The target is the endodeoxyribonuclease RusA family protein from Clostridium.

Target sequence: MIVTVEGEIVGKQRPRVCRHGTFTPKKTKDYEQLIRNNYMAQDGTFFEKGIPVQVNIKAFKRPPKSTTKKNLKLIEQGLFPWTKKIDIDNCIKSVLDALNNVAYADDGQVIKVKASKEYTLQEERIEFEVKEVKLG

Starting nanobody, numbered sequentially along its chain: DVQLVESGGGLVQAGGSLRLSCAASGFTFSDESMYWGRQAPGKGREWVSGIGDSGINPAYASSVKGRFTISRDNAKNTLYLQMNNLKPEDTALYYCAKGLSPGERRDGPLGIFYWGQGTQVTVSS

Computed backbone of the complex, before any changes:
């Protein structure tokens, strides 16, 4: 089942070393909580240890305010790609880390990922689904 | 040492409202995601709502979205569920639950480690 997480997309940030050691930034922590809560609300399936899964992800970001009217029309038509931050691998990591111990017991269970990012004139959001990979 | 004590349940007519409370002790409440679950007669336990540790990122099961509001008061170590427009199908034993701490692993379905005793909500037609 497709899960929709509304709001500003937050890519996974690398842990930073500081005077108190290594920790995950609060913004990353909060976004992972948002992903988990929406997964529980909209799907909630738990794939037992050893079950292989695929995660499909689509990220939809609103364009910069400076975007020209020409480019807004191209976005409406799906013809103006999102080629700036946030990097797609960071979007993937945000979703996969949030779902660990929520959708699957072991992130090794994720054997396939499909992901894309694009601009949208609608609500900024991430859409994802977790499904079993049937082999045979 | 973790204790979750729910209160505020009762008998209410359809269309009515109730506010549930959950008093928490034995852990650092402000560090944990908190959840409400329910179990209706003859059914398994159902996830109802969750909220992040700072009171952000509320989420709701589709059956209650728009009618229920989760909130928390970290100064009082208390979780709340405001239930409006109650329906007979909302009749259930409602449970408060503590979410996984950072770095903890979920051990199977509904791997929320600590549940309260529950408070009964009965909605009459």
């Amino acid at each position: 089942m497709i899960v929709t997480v509304e709001g500003e997309i937050v890519g996974k940030q690398r842990p930073r070393v500081c005077r108190h050691g290594t920790f995950t930034p609060k913004k990353t922590k909060d976004y992972e909580q948002l992903i988990r809560n929406n997964y529980m609300a909209q799907d909630g399936t738990f794939f037992e240890k050893g079950i292989p899964v695929q995660v499909n992800i689509k990220a939809f970001k609103r364009p910069p305010k400076s975007t020209t009217k020409k480019n807004l029309k191209l976005i409406e038509q799906g013809l103006f790609p999102w080629t700036k931050k946030i990097d797609i691998d960071n979007c993937i990591k945000s979703v996969l880390d949030a779902l660990n111990n929520v959708a699957y017991a072991d992130d090794g269970q994720v054997i396939k990922v499909k992901a894309s990012k694009e601009y949208t004139l609608q609500e900024e959001r991430i859409e994802f689904e977790v499904k079993e990979v049937k082999l045979g | 040492d973790v204790q979750l004590v729910e209160s505020g349940g009762g008998l209410v007519q359809a269309g009515g409202s109730l506010r549930l409370s959950c008093a928490a002790s034995g852990f650092t409440f402000s560090d944990e995601s908190m959840y409400w679950g329910r179990q209706a007669p003859g059914k398994g336990r159902e996830w109802v709502s969750g909220i992040g540790d700072s009171g952000i990122n509320p989420a709701y099961a589709s059956s209650v979205k728009g009618r229920f509001t989760i909130s928390r008061d970290n100064a009082k170590n208390t979780l709340y569920l405001q239930m409006n427009n109650l329906k007979p199908e909302d009749t259930a034993l409602y449970y408060c639950a503590k979410g996984l701490s950072p770095g903890e692993r979920r051990d199977g379905p509904l791997g929320i480690f600590y549940w309260g005793q529950g408070t009964q909500v009965t909605v009459s037609s």

Every structure here is modelled, and every verdict on binding is a prediction drawn from those models rather than a measurement.

## Step 1: Tyr35Arg and Ile51Met

The binder's Tyr35, in CDR1, and Ile51, in CDR2, each graze target Asn37. If Tyr35Arg and Ile51Met are introduced, the predicted verdict for binding is severe impairment. The variant cannot be placed reliably on the target, so its contacts are unknown. Both positions usually help form a nanobody's body, where a new charge or a more flexible chain may disturb packing. The start remains the running best.

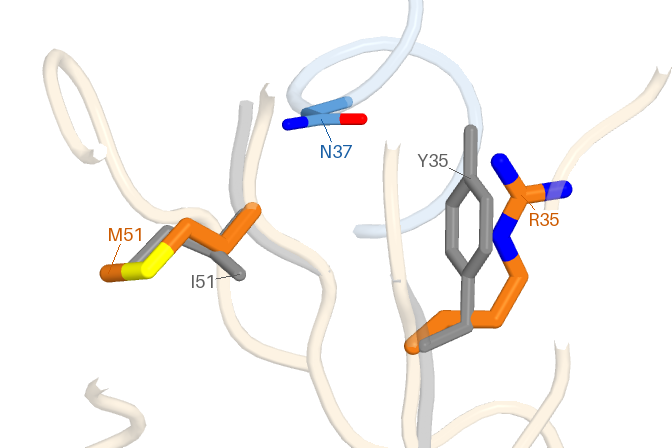
Tyr35Arg and Ile51Met laid onto the earlier pose near target Asn37, with old side chains gray, new ones orange and target residues blue. In every panel, a dashed line is a polar contact in that particular model; the text counts only contacts that most of the models share.

## Step 2: Ile56Tyr and Gly108Ile

Ile56 in CDR2 rests against target Asp30, while Gly108 in CDR3 has no lasting contact. Owing to Ile56Tyr and Gly108Ile, the modelled complex weakens, and neither swap is kept. No dependable binding geometry emerges. The ring may fit poorly beside Asp30, or CDR3 may need a bend that glycine allows.

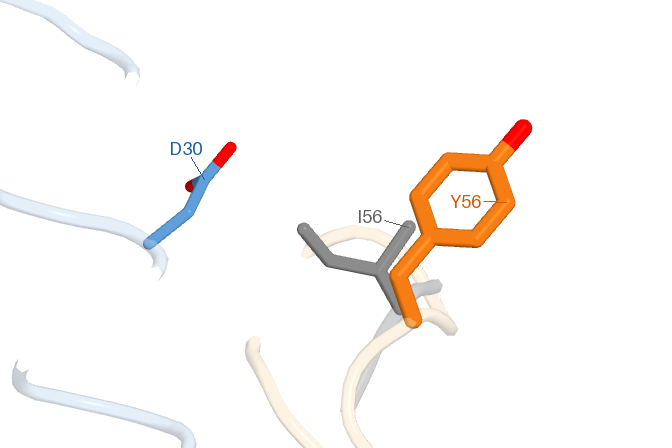
Ile56Tyr beside target Asp30.

## Step 3: Ser33Tyr and Asp53Glu

Ser33 in CDR1 brushes target Gln33. Asp53 in CDR2 forms a salt bridge with target Lys29, close to the like-charged target Asp30. With Ser33Tyr and Asp53Glu, predicted affinity worsens sharply, and the pair is dropped. The new contacts are uncertain. Glutamate keeps the charge but reaches farther, which may upset the balance between attraction and repulsion; the rigid tyrosine could also be responsible.

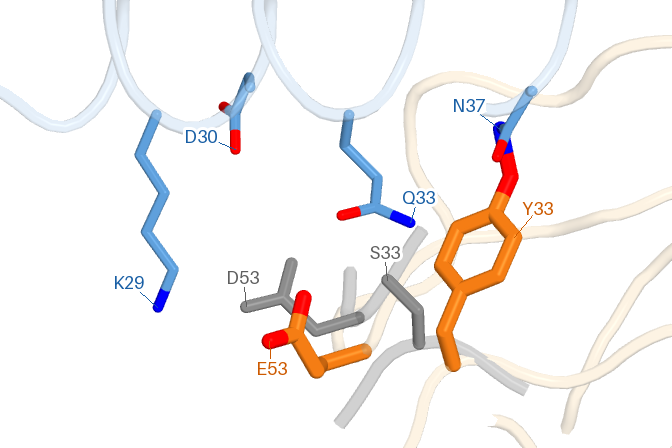
Asp53Glu and Ser33Tyr with target Lys29, Asp30, Gln33 and Asn37.

## Step 4: Ser54Trp and Pro109Tyr

Ser54 in CDR2 just reaches target Lys26, and Pro109 in CDR3 lies against target Phe46. Evaluated together, Ser54Trp and Pro109Tyr hurt predicted binding badly, so the running best stands. The variant has no clear seat on the target. Two large rings may be hard to accommodate, and removing proline also frees a constrained backbone.

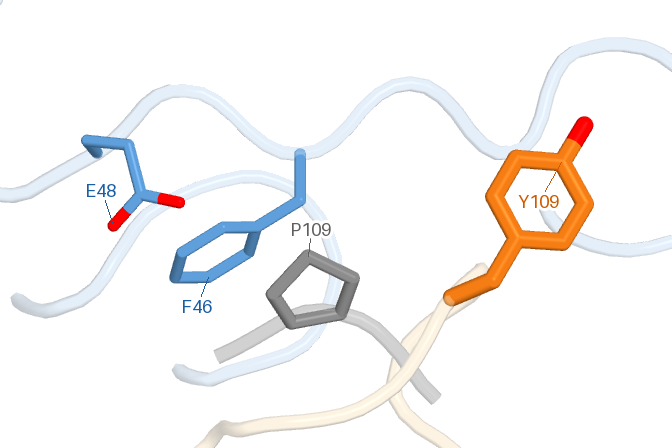
Pro109Tyr near target Phe46 and Glu48.

## Step 5: Ala59Ser and Arg106Tyr

Ala59 in CDR2 sits against target Asn37. Arg106 in CDR3 contacts target Phe46, Asn101 and Val102, and hydrogen-bonds to the Val102 backbone. Built from the running best, the Ala59Ser and Arg106Tyr variant is predicted to be much the weaker binder and is set aside. Its placement is unresolved. Tyrosine may be unable to reproduce arginine's flexible reach, or serine's hydroxyl may suit the spot less than a methyl does.

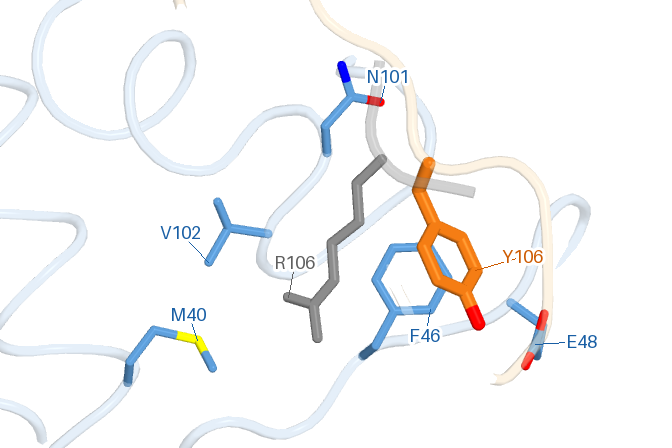
Arg106Tyr among target Met40, Phe46, Glu48, Asn101 and Val102.

## Step 6: Arg106Leu and Gly108Leu

Both swaps fall in CDR3, where Arg106 bonds to the backbone of target Val102 and Gly108 has no regular partner. If Arg106Leu and Gly108Leu are introduced, the expected result is impaired binding, and the start stays ahead. There is no trustworthy pose to inspect. Leucine's side chain cannot donate arginine's hydrogen bond, though losing the glycine may matter as much.

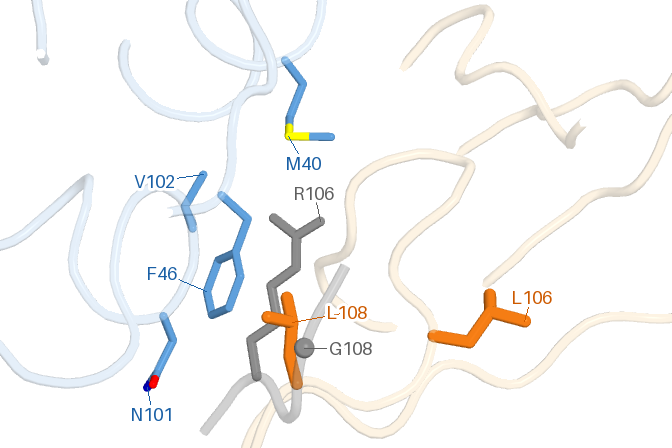
Arg106Leu and Gly108Leu laid onto the earlier pose, with target Met40, Phe46, Asn101 and Val102.

## Step 7: Ile51Tyr and Gly108Val

Binder Ile51 only skims target Asn37, and binder Gly108 makes no consistent contact. Owing to Ile51Tyr and Gly108Val, the computed complex weakens greatly, and both swaps are discarded. With the variant's orientation in doubt, contacts do not explain the loss. A residue can matter by shaping a loop, which may be the case for either of these.

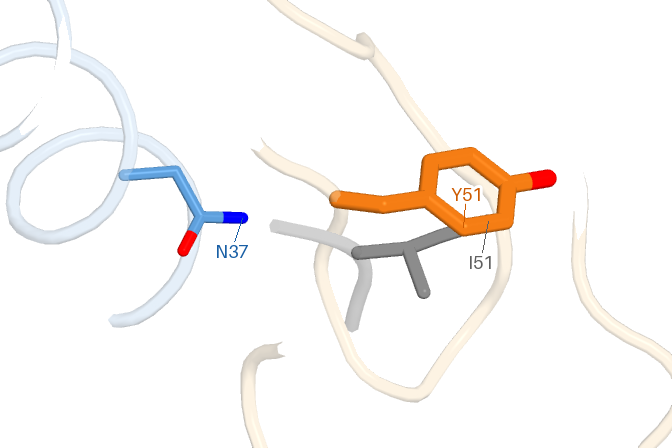
Ile51Tyr beside target Asn37.

## Step 8: Asn57Val and Gly108Ile

Asn57 in CDR2 hydrogen-bonds to the backbone of target Asp30, leans on target Leu34, and bonds through its own backbone to target Asn37. Binder Gly108 holds no steady contact. With Asn57Val and Gly108Ile, predicted affinity worsens, leaving the running best unchanged. The model settles on no firm arrangement. Valine lacks asparagine's amide, but every variant that replaces Gly108 also loses ground, which casts suspicion on that swap.

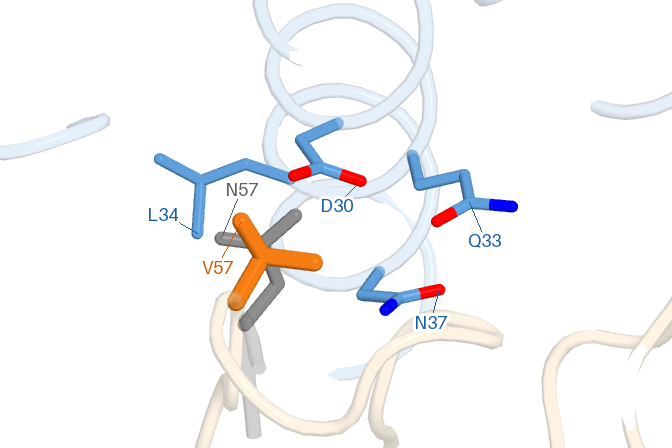
Asn57Val with target Asp30, Gln33, Leu34 and Asn37.

## Step 9: Ser54Ile and Leu100Arg

Ser54 in CDR2 lightly touches target Lys26, as Leu100 in CDR3 does target Asn101. On evaluation, Ser54Ile and Leu100Arg hurt predicted binding severely and are not retained. No new contacts can be assigned with confidence. As in step 4, position 54 may lack room for a bulky nonpolar group, although the added charge in CDR3 is another candidate.

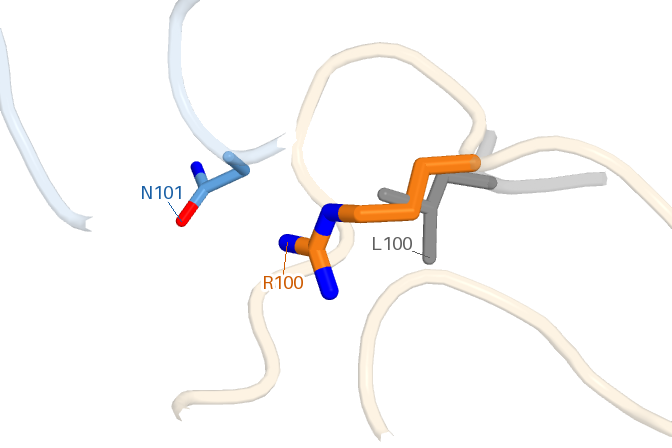
Leu100Arg near target Asn101.

## Step 10: Asn57Tyr and Arg105Gly

Binder Asn57 spans target Asp30, Leu34 and Asn37, while Arg105 in CDR3 has no stable partner. The Asn57Tyr and Arg105Gly variant is predicted to be about as strong as the running best, which it does not replace.

Tyr57 lies against Asp30 and Leu34 and keeps the backbone bond to Asn37, but gives up the bond to Asp30. Gly105 grazes target Asn101, binder Ile112 meets target Phe46, and binder Arg106 loses its bond to target Val102. The gains and losses may simply cancel.

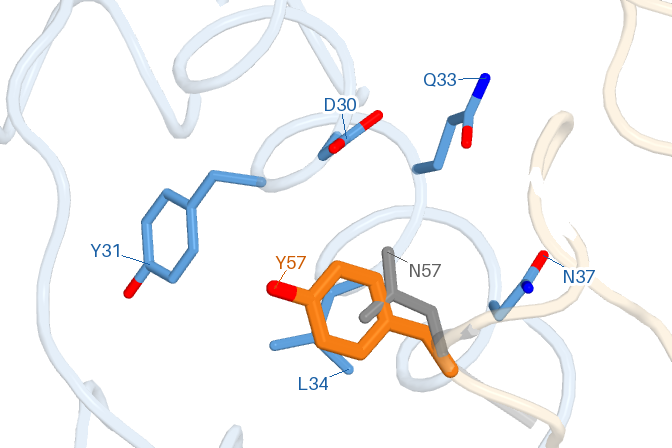
Asn57Tyr with target Asp30, Tyr31, Gln33, Leu34 and Asn37.

## Step 11: Asn57Tyr and Ser101Gly

Binder Asn57 again starts against target Asp30, Leu34 and Asn37, and Ser101 in CDR3 has no persistent contact. If Asn57Tyr and Ser101Gly are introduced, the predicted verdict is improvement, and this variant becomes the running best.

Tyr57 makes the same contacts as in step 10, and binder Gly101 brushes target Asn101. Binder Ile112 settles against target Asn101 and Val102, while binder Arg106 loses its packing with the former and its hydrogen bond to the latter. Since both steps share Tyr57, the difference lies in CDR3: Gly101 may let the loop sit better, keeping Arg105 may help, or both.

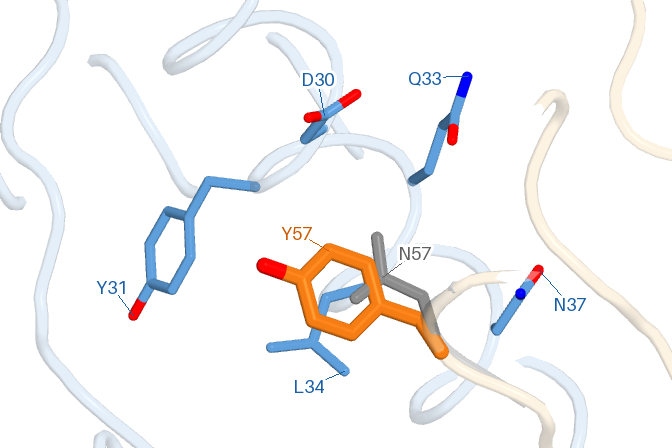
Asn57Tyr alongside target Asp30, Tyr31, Gln33, Leu34 and Asn37.

## Step 12: Ile51His and Asp53Thr

Binder Ile51 remains at the edge of target Asn37. Binder Asp53 pairs with target Lys29 and now also hydrogen-bonds to target Gln33. Owing to Ile51His and Asp53Thr, the modelled complex weakens drastically, and the step 11 design stays in place. The variant has no reliable pose. Neutral threonine cannot form the salt bridge, a plausible cost, but all three variants that replace Ile51 fare very poorly too.

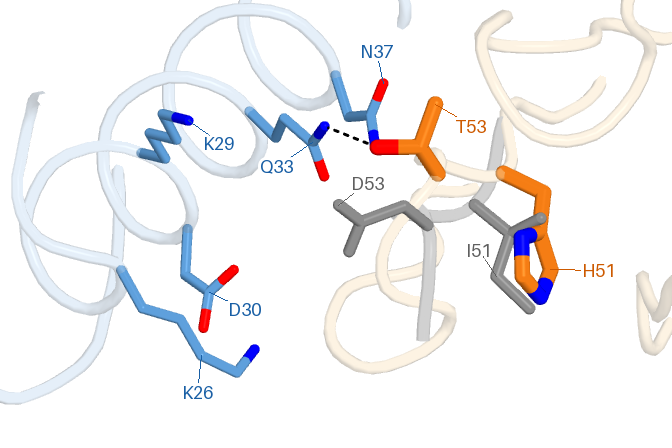
Asp53Thr and Ile51His with target Lys26, Lys29, Asp30, Gln33 and Asn37.

## Step 13: Gly99Leu and Phe113Leu

In CDR3, Gly99 has no sustained contact and Phe113 rests on target Met40. With Gly99Leu and Phe113Leu, predicted affinity is roughly maintained, and the swaps are not carried forward.

Leu113 still meets Met40, and Leu99 just reaches target Arg36. Binder Asp53 adds packing against target Gln33, binder Ile112 trades target Asn101 for Met40, and binder Asp107 approaches the like-charged target Glu48. Met40 seems to accept an aliphatic partner as well as a ring, and the other shifts may offset one another.

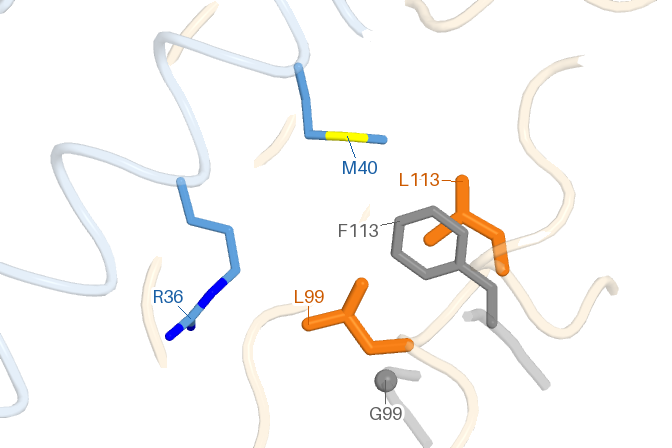
Phe113Leu and Gly99Leu with target Arg36 and Met40.

## Step 14: Ser33Met and Tyr35Phe

In CDR1, Ser33 makes only glancing contact with target Gln33, and Tyr35 with target Arg36 and Asn37. Evaluated as a pair, Ser33Met and Tyr35Phe help predicted binding and join the running best.

Met33 lies along target Gln33, Arg36 and Asn37. Phe35 still skims Asn37, which gains a hydrogen bond from the backbone of binder Gly50. Flexible methionine may follow the helix surface as the tyrosine of step 3 could not. Phenylalanine, unlike the arginine of step 1, preserves the ring at position 35. Neither swap is tested alone.

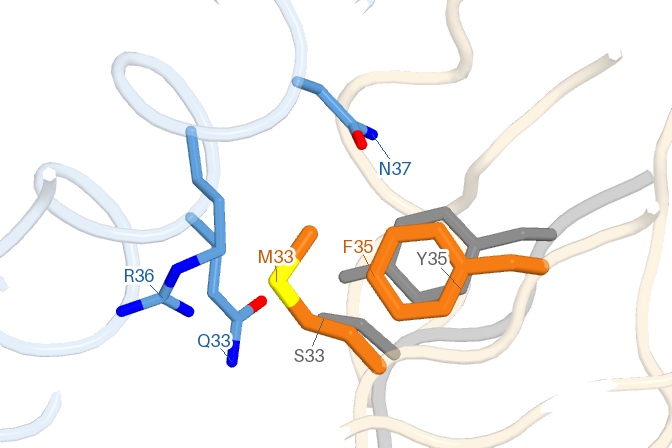
Ser33Met and Tyr35Phe with target Gln33, Arg36 and Asn37.

## Step 15: Tyr57Trp and Ile112Gln

Tyr57 in CDR2 covers target Asp30 and Leu34 and bonds through its backbone to target Asn37. Ile112 in CDR3 sits against target Val102. Built from the running best, the Tyr57Trp and Ile112Gln variant is predicted to be the stronger binder and takes its place.

Trp57 keeps the Leu34 and Asn37 contacts, extends over target Gln33, and restores a hydrogen bond to the Asp30 backbone. Gln112 leans on target Phe46 and bonds to the Val102 backbone. Each side chain offers both a packing surface and a hydrogen-bond donor, a likely benefit, though their shares cannot be separated.

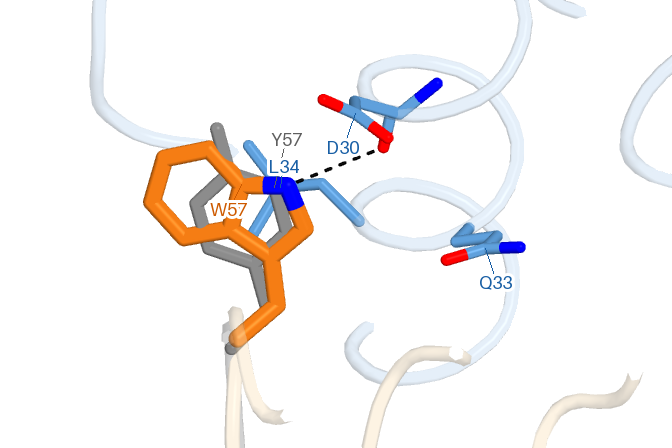
Tyr57Trp with target Asp30, Gln33 and Leu34.

## What this target wants from a binder

The step 15 design is the best overall, predicted to bind far better than the start. It carries Ser33Met, Tyr35Phe, Asn57Trp, Ser101Gly and Ile112Gln.

Final sequence: DVQLVESGGGLVQAGGSLRLSCAASGFTFSDEMMFWGRQAPGKGREWVSGIGDSGIWPAYASSVKGRFTISRDNAKNTLYLQMNNLKPEDTALYYCAKGLGPGERRDGPLGQFYWGQGTQVTVSS

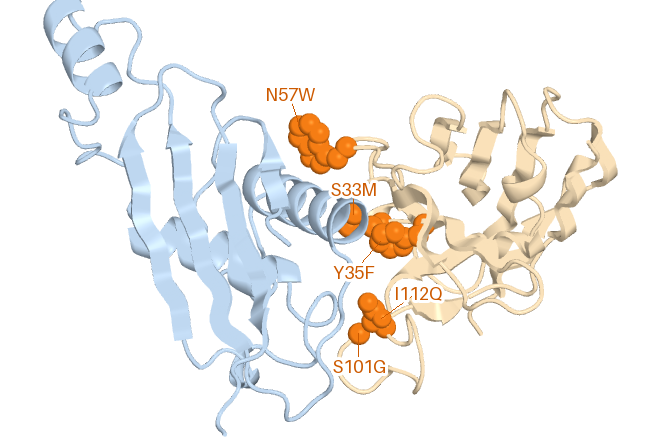
The whole final complex, with the target pale blue, the binder pale orange and side chains that differ from the start as orange spheres.

Along the target's helical stretch from Lys29 to Ala41, the predictions favor broad packing secured by polar bonds. They favor aspartate at binder position 53, facing target Lys29 and Gln33, a large aromatic hydrogen-bond donor at 57, and a flexible nonpolar chain at 33, with a ring retained at 35. Binder Ile56 covers target Asp30, binder Gly50 and Ala59 meet target Asn37, and the binder's framework Trp47 and CDR3 Phe113 give target Met40 hydrophobic partners.

At the target's loops, the predictions favor a CDR3 that offers polar groups as well as packing. The backbones of binder Leu100 and Gly101 bond to target Asn101, and binder Gln112 links target Phe46 and Val102. Binder Arg105 lies on Phe46 and forms a salt bridge with target Glu48.

The predictions disfavor variants that replace binder Ile51, Asp53 or Gly108, or put bulk at 54. Replacing Arg106 also fares poorly in the starting design, although it is not among the final contacts. Because every swap comes with a partner, these cautions rest on recurring patterns rather than on isolated effects.